The target is a BolA/IbaG family iron-sulfur metabolism protein from Sphingomonadales. The site is a largely helical surface rich in basic side chains, bordered by loops and a short stretch of strand.

Target sequence: MTVAQEMETLLKGAFAPSKLEIINDSAKHSGHSGDDGSGESHFTIVIESEHFSGVSRLNRQRKINGALGDIPGQRVHALAIKASAPDE

The binder is an antibody Fv, numbered sequentially along each chain.

Starting sequences: VH: QVQLVQSGAEVKKPGASVKVSCKASGYTFTDSYINWVRQAPGQGLEWMGWIDAEDGGTDYAQKVQGRVTMTADTSTSTAYMDLRSLRSDDTAVYYCARISVGYIILAMDVWGQGTTVTVSS VL: DIVMTQTPLSLSVTPGQPASISCKSSQSLLLFPGATGLYWYLQKPGQPPQLLIYELSKRASGVPDRFSGSGSGTDFTLKISRVEAEDVGIYYCMQAVNNTYTFGQGTKVEIK

Modelled complex:
């Protein structure tokens, strides 16, 4: 199971998102600073969920990191998170 | 590397205002919140508020609401905290601290060196 | 506002011995299942605060594994398994819930 597939499963379970896209940006950063040879250094997450309604940009990212457990920091170096609530 | 450098010490009279600066370097300023935290002599840490460096949105602690304005200048990567109507109990060291939204650790992980503000008659 | 209460306020420890600091919040710090808005900071003498623990139990970069955070709900603990001279300073818990932040009163740790 790829890191993207693991993250998809976790985020679906935690937020029941109406939109979810996980983009592996590691290939765009291959050979750059931050590529540690793990093959999974950079991701973009686009997620829409009612769980984010009334939640600051920062706290949305905190909720997402919490749902991902130890993947951030252990297996993933950078997450670009675009989190929205419906009607945004 | 990632660094926050604050303006120098200030001595003020009661009723005056003070504006402290916090210049960021070594990262993308607009991918952060800048927090202001103060510490009176011999006392603990007191959060004053934050500014979202991307859009200028702010939240202030209730104790300073109405007396504080936090601003950010993206062209200079500098945040400012303006505290008005100073009282003797505003005497403190004022810290800025960043939270980077694009970083794994979503916490106040980099702090400025602090700015001593003394309010005395 | 969420009130953060630390005990003890002062702690004197023989080098190499464990230390434990309690932090209690006036309400739950759970943002979402798996996401707890509880943080620990150390302020060494003459220095700005530095992050030790984020999101309940995660160590910040460069923080030794003798530091550990735990707890749930409203009751939290920072443990130092073996106190070293460099660990002297004031430890603060902090809540980061509902776009407001508050610190505990601090716990001064000294070597005796």
């Amino acid at each position: 199971m790829t890191v993207a597939q693991e993250m998809e499963t976790l985020l679906k379970g935690a937020f029941a998102p109406s939109k979810l896209e996980i983009i592996n940006d590691s290939a765009k950063h291959s050979g750059h600073s931050g590529d540690d040879g793990s093959g999974e250094s950079h991701f973009t997450i686009v997620i829409e969920s009612e769980h984010f309604s009334g939640v600051s940009r920062l706290n949305r990212q905190r909720k997402i990191n919490g749902a991902l457990g130890d993947i951030p920091g252990q297996r993933v170096h950078a997450l670009a998170i675009k989190a929205s609530a419906p009607d945004e | 590397q990632v660094q926050l450098v604050q303006s120098g010490a200030e001595v003020k009279k009661p009723g005056a205002s003070v504006k402290v600066s916090c210049k960021a370097s070594g990262y993308t300023f607009t991918d952060s919140y800048i927090n202001w935290v103060r510490q009176a002599p011999g006392q603990g840490l007191e959060w004053m508020g934050w500014i979202d460096a991307e859009d200028g949105g702010t939240d202030y602690a209730q104790k300073v609401q109405g007396r504080v304005t936090m601003t950010a200048d993206t062209s200079t990567s500098t945040a400012y905290m303006d505290l008005r109507s100073l009282r003797s109990d505003d005497t403190a060291v004022y810290y800025c601290a960043r939270i980077s939204v694009g970083y794994i650790i979503l916490a106040m992980d980099v702090w400025g060196q602090g700015t001593t503000v003394t309010v005395s008659s | 506002d969420i009130v953060m209460t630390q005990t003890p306020l002062s702690l004197s420890v023989t080098p190499g011995q464990p230390a434990s600091i309690s932090c209690k919040s006036s309400q739950s710090l759970l943002l979402f299942p798996g996401a707890t808005g509880l943080y620990w900071y150390l302020q060494k003498p003459g220095q700005p605060p530095q992050l030790l623990i984020y999101e309940l139990s995660k160590r910040a970069s460069g923080v030794p594994d003798r530091f550990s955070g735990s707890g749930s709900g409203t009751d939290f603990t920072l443990k130092i398994s073996r106190v070293e001279a460099e660990d002297v300073g004031i430890y603060y818990c902090m809540q980061a819930v509902n776009n407001t932040y508050t610190f505990g009163q601090g716990t001064k740790v000294e070597i005796k």

All structures and binding effects here, however plausible, are computed rather than measured. Each step edits the reference, meaning the best design so far.

## Step 1: CDR-H3

Q: What does heavy-chain p.Ile104Glu do?

A: It is predicted to be tolerated, and the reference stays. Glutamate still rests against target Pro72 and Gly73, but gives up isoleucine's contacts with His77 and Leu79 and the backbone hydrogen bond to Asn65. Those appear dispensable.

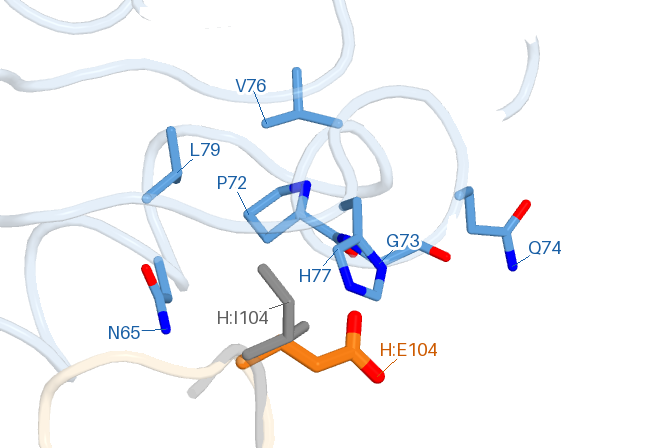
Heavy-chain p.Ile104Glu, old side chain gray and new orange, with target residues including Pro72, Gly73 and His77 in blue. Throughout, dashed lines are the polar contacts of just the one model drawn; only those that persist from model to model count as bonds in the text.

## Step 2: CDR-H3 and CDR-L1

Q: How do heavy-chain p.Ala107Lys and light-chain p.Phe32Val fare together?

A: The calculation disfavors them. The smaller valine keeps target Lys63 but loses Ala14 and Phe15. Heavy-chain position 107 has no steady target contact either way, although neighboring CDR-H3 contacts rearrange. Either edit could be responsible.

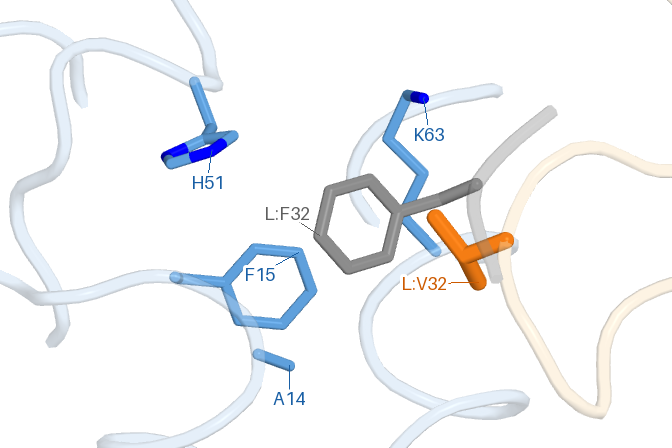
Light-chain p.Phe32Val with target Ala14, Phe15 and Lys63.

## Step 3: CDR-H3

Q: What about heavy-chain p.Ile104Asp?

A: The prediction is essentially unchanged, so isoleucine stays. Aspartate loses target His77 and Leu79 while keeping Pro72, Gly73 and the backbone bond to Asn65. Both acids fit, suggesting a partly solvent-exposed position.

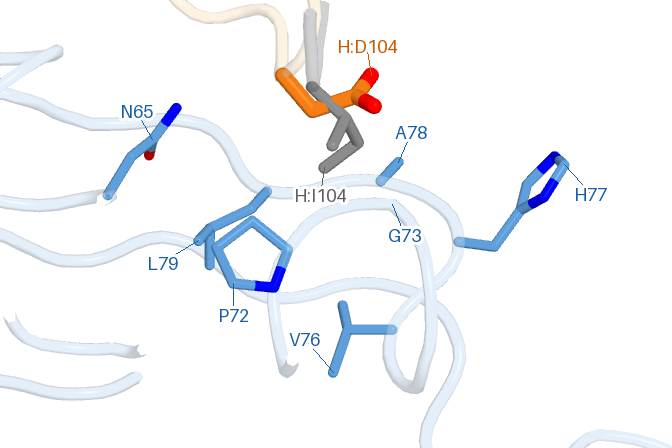
Heavy-chain p.Ile104Asp with target Asn65, Pro72 and Gly73.

## Step 4: CDR-H3

Q: What follows from heavy-chain p.Leu106Ser?

A: It is predicted to be tolerated, but is not kept. Leucine lies against target Leu58, Gln61 and Arg62. Serine holds on to Arg62, leaves Leu58 and hydrogen-bonds to Gln61, as does the backbone of heavy-chain Ser100. Polar bonds may offset the lost packing.

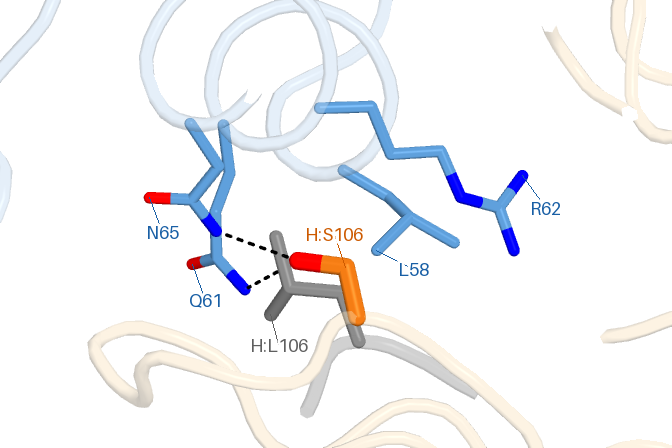
Heavy-chain p.Leu106Ser with target Leu58, Gln61 and Arg62.

## Step 5: CDR-H1 and CDR-L1

Q: What happens with heavy-chain p.Tyr33Asn plus light-chain p.Phe32Glu?

A: The calculation is indifferent, and the reference stands. Asparagine keeps target Leu58 but loses Arg57. Glutamate leaves target Ala14 and Phe15 and only grazes Lys63. Light-chain Pro33 settles against target Lys63 and Ala67, perhaps compensating.

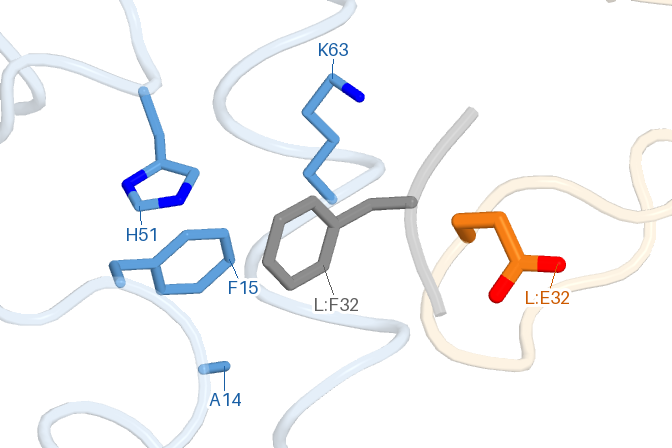
Light-chain p.Phe32Glu with target Ala14, Phe15 and Lys63.

## Step 6: CDR-L2 and CDR-L3

Q: How do light-chain p.Glu55Ala and p.Tyr101Phe compare with the reference?

A: They are predicted to be tolerated, without advantage, and are set aside. Alanine removes only glancing contacts with target Arg62 and Asn65. Phenylalanine lacks the hydroxyl that bonded to target Arg62, but a new backbone bond from light-chain Ala96 may stand in for it.

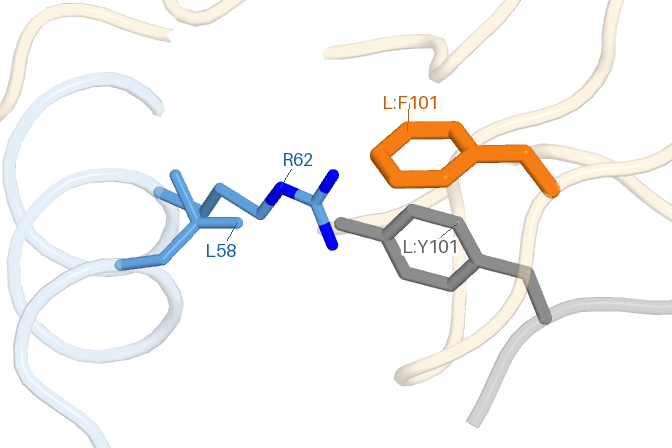
Light-chain p.Tyr101Phe with target Leu58 and Arg62.

## Step 7: CDR-L3

Q: What does light-chain p.Asn99Asp do?

A: It is favored by the calculation and enters the reference. Asparagine hydrogen-bonds to target Ser56 and Asn59, aspartate only to Ser56, and some heavy-chain packing on target Arg57 and Leu58 also goes. The contacts do not explain the gain, though a negative charge may suit this basic surface.

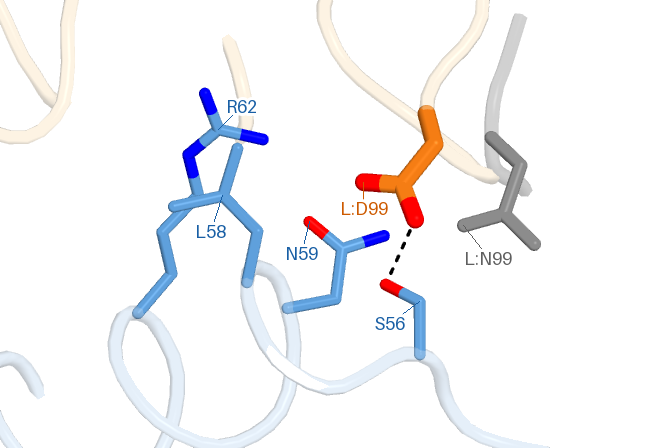
Light-chain p.Asn99Asp with target Ser56, Asn59 and Arg62.

## Step 8: CDR-H3

Q: What about heavy-chain p.Val101Leu?

A: This edit is predicted to be advantageous and is carried forward. Valine only brushes target Arg57 and Gln61. Leucine packs against both and against Leu58, and adds a backbone hydrogen bond to Gln61, so its longer reach probably fills available space. Nearby, heavy-chain Asp31 gains a salt bridge to target Arg57, and heavy-chain Tyr33 engages target Leu58.

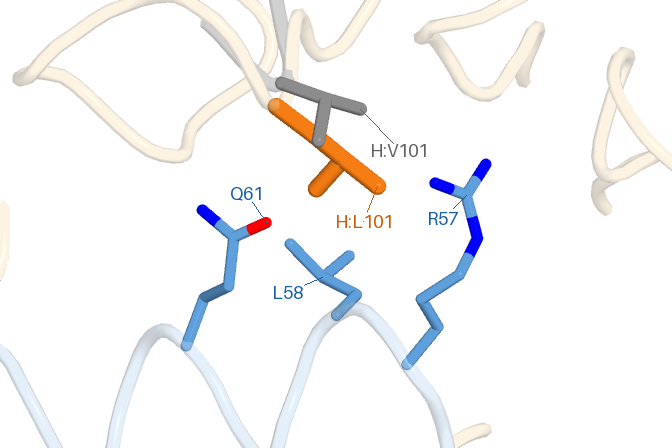
Heavy-chain p.Val101Leu with target Arg57, Leu58 and Gln61.

## Step 9: CDR-H3 and CDR-L3

Q: How do heavy-chain p.Ile104Gly and light-chain p.Val97Ser fare?

A: The pair is predicted to be damaging. Glycine makes a backbone bond to target Asn65 but has no side chain to cover Pro72 and His77. Serine loses valine's backbone bond to target Asn59. Lost contacts or a floppier loop could matter, but the edits cannot be separated.

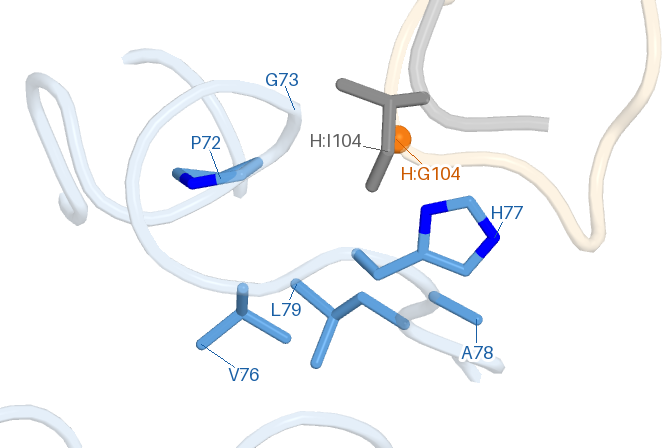
Heavy-chain p.Ile104Gly with target Pro72, Gly73 and His77.

## Step 10: CDR-H2

Q: What follows from heavy-chain p.Asp52Tyr?

A: The calculation is neutral, leaving the reference as it is. Tyrosine trades aspartate's salt bridge with target Arg57 for packing against it. Heavy-chain Asp31 also loses its bridge, but heavy-chain Asp55 takes up the arginine, plausibly balancing the exchange.

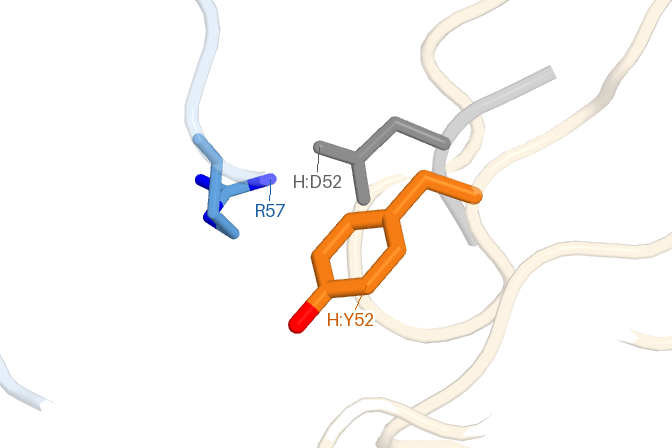
Heavy-chain p.Asp52Tyr with target Arg57.

## Step 11: CDR-H3

Q: What happens with heavy-chain p.Leu101Pro plus p.Ile104Gly?

A: They are disfavored by the calculation. Proline touches target Gln61 but loses Arg57 and Leu58, along with the backbone bond to Gln61. Glycine again gives up target Pro72 and His77. Both residues alter backbone flexibility, and neither can be blamed alone.

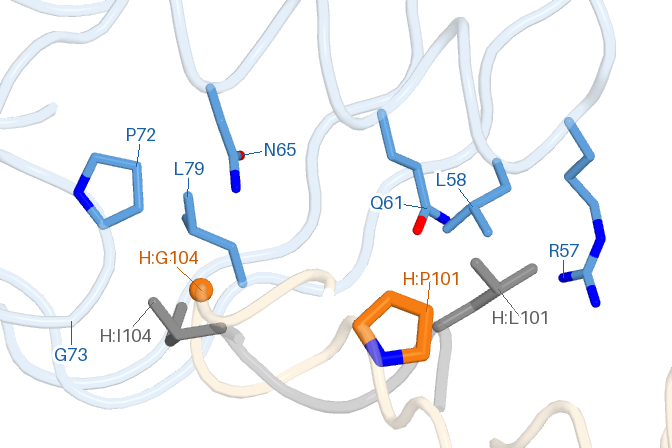
Heavy-chain p.Leu101Pro and p.Ile104Gly with target Arg57, Leu58, Gln61 and Pro72.

## Step 12: CDR-L1

Q: What does light-chain p.Pro33Phe do?

A: It is predicted to be tolerated, and proline stays. Where proline skims target Gly66 and Ala67, the aromatic ring covers both, plus Ala14, Phe15 and Lys63. However, light-chain Leu31 loses target Asn59, Arg62 and Lys63, so the loop seems to swap one grip for another.

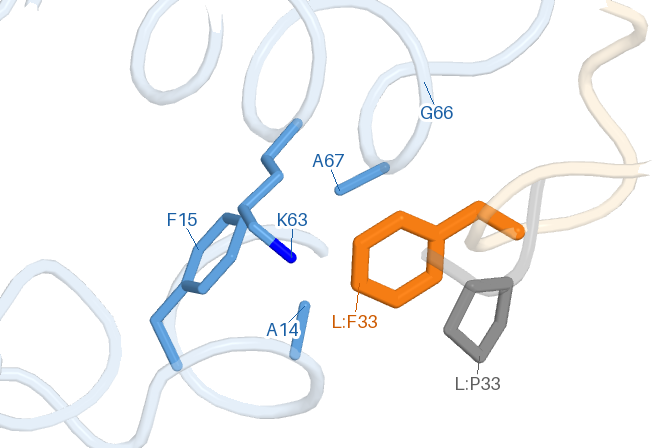
Light-chain p.Pro33Phe with target Ala14, Phe15, Lys63 and Ala67.

## Step 13: CDR-L1

Q: How does light-chain p.Phe32Glu fare alone?

A: The calculation shows no clear preference, so it is not adopted. Ring packing on target Ala14, Phe15 and Lys63 gives way to a backbone bond to Lys63. Light-chain Pro33 takes over the vacated patch, which may explain why phenylalanine is replaceable.

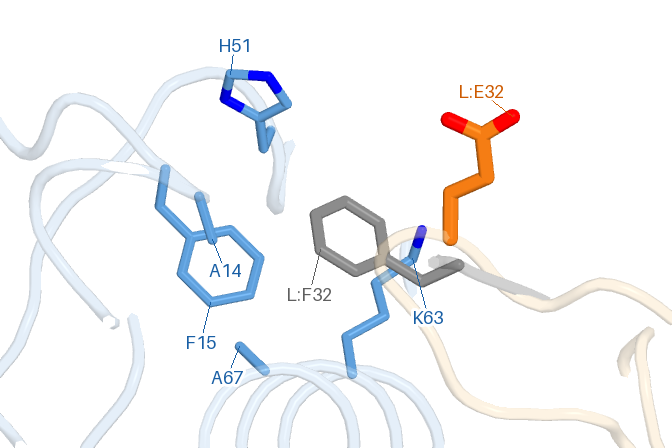
Light-chain p.Phe32Glu with target Ala14, Phe15 and Lys63.

## Step 14: CDR-H2 and CDR-L1

Q: What about heavy-chain p.Asp52Tyr with light-chain p.Gly37Leu?

A: The calculation favors the pair, and both join the reference. Tyrosine again lies against target Arg57 while heavy-chain Asp55 supplies the salt bridge. Leucine reaches target Arg62, where glycine had no steady contact. Since tyrosine alone was neutral on the same reference, leucine probably makes the difference, by itself or in concert with it.

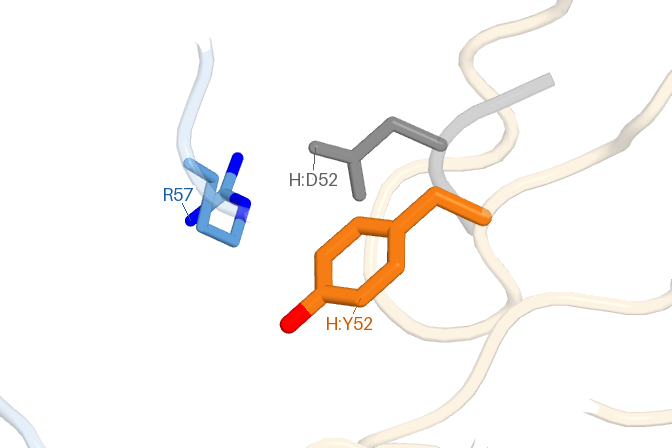
Heavy-chain p.Asp52Tyr with target Arg57.

## Step 15: CDR-H3

Q: What follows from heavy-chain p.Ile99Leu?

A: It is predicted to be tolerated, with the reference unchanged. Both isomers offer target Leu58 a similar hydrophobic surface. Elsewhere, target Arg62 gains a salt bridge with light-chain Asp99 and loses its bond to the heavy-chain Leu106 backbone.

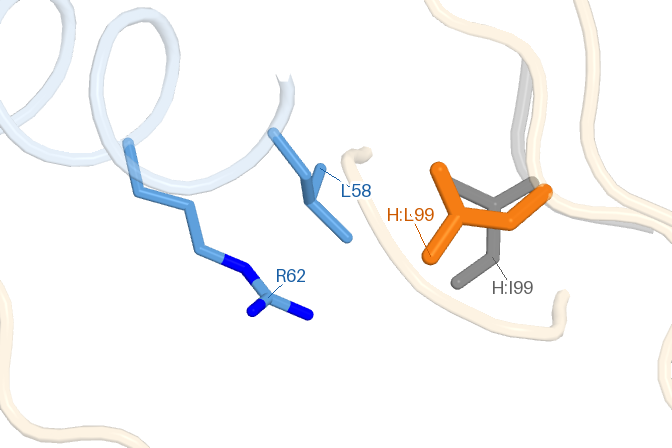
Heavy-chain p.Ile99Leu with target Leu58 and Arg62.

## Step 16: CDR-H3

Q: How does heavy-chain p.Ile104Phe fare?

A: The prediction is level, and isoleucine remains. Phenylalanine makes the same contacts with target Asn65, Pro72 and Gly73, so its extra bulk apparently finds nothing more to hold.

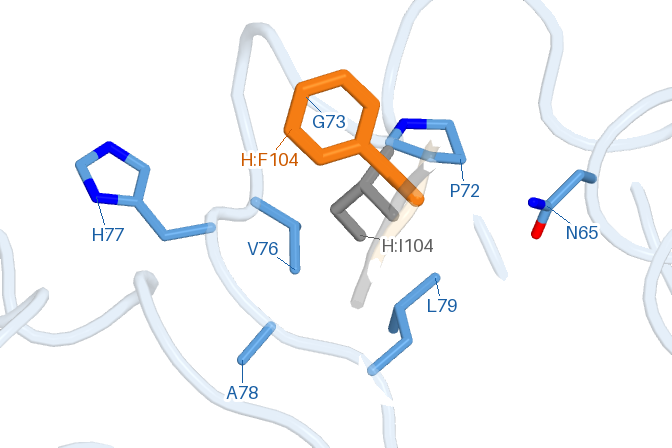
Heavy-chain p.Ile104Phe with target Asn65, Pro72 and Gly73.

## Step 17: CDR-H3

Q: What does heavy-chain p.Ile99Pro do?

A: It is predicted to be severely damaging. Contact with target Leu58 disappears and the antibody docks differently. Given that leucine is tolerated here, proline's constrained backbone and missing amide hydrogen may distort the base of the loop.

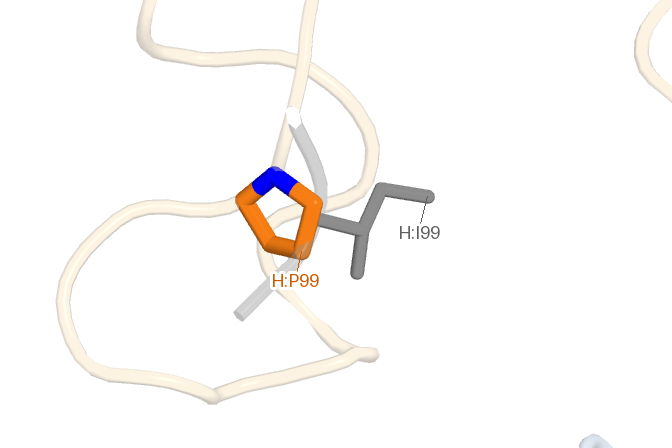
Heavy-chain p.Ile99Pro, with the old binder overlaid on the new pose.

## The resulting design

The best design carries heavy-chain p.Asp52Tyr and p.Val101Leu with light-chain p.Gly37Leu and p.Asn99Asp. The calculation strongly favors it over the start and models its interface with confidence.

Final sequences: VH: QVQLVQSGAEVKKPGASVKVSCKASGYTFTDSYINWVRQAPGQGLEWMGWIYAEDGGTDYAQKVQGRVTMTADTSTSTAYMDLRSLRSDDTAVYYCARISLGYIILAMDVWGQGTTVTVSS VL: DIVMTQTPLSLSVTPGQPASISCKSSQSLLLFPGATLLYWYLQKPGQPPQLLIYELSKRASGVPDRFSGSGSGTDFTLKISRVEAEDVGIYYCMQAVNDTYTFGQGTKVEIK

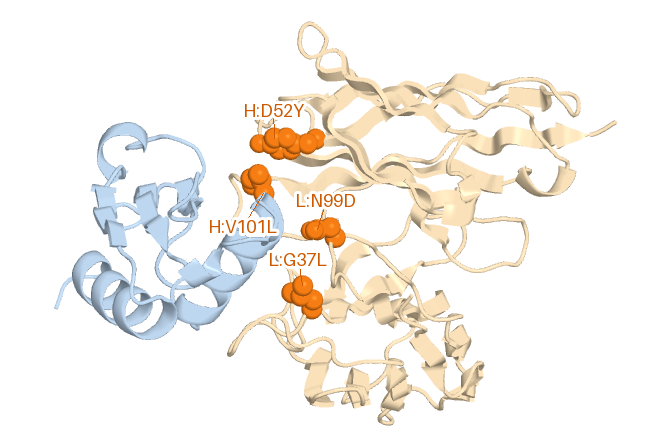
The final complex, target pale blue and binder pale orange, with side chains that differ from the start as orange spheres.

## What this target wants

The predictions favor hydrophobic packing along the target helix from Arg57 to Arg62, whose long polar side chains also offer nonpolar stems. That means isoleucine or leucine at heavy-chain 99 against target Leu58, leucine at heavy-chain 101 across target Arg57, Leu58 and Gln61, and probably leucine at light-chain 37 against target Arg62.

Around this core, they favor aspartate at light-chain 99, bonded to target Ser56. Target Arg57 accepts either an acid at heavy-chain 52 or a tyrosine there backed by heavy-chain Asp55.

Other contacts are more forgiving: heavy-chain 104 takes aliphatic, aromatic or acidic side chains, heavy-chain 106 leucine or serine, and light-chain 32 phenylalanine or glutamate. The predictions argue most strongly against proline at heavy-chain 99. Glycine at heavy-chain 104 and proline at heavy-chain 101 also merit caution, though, like the other disfavored edits, they appear only in pairs.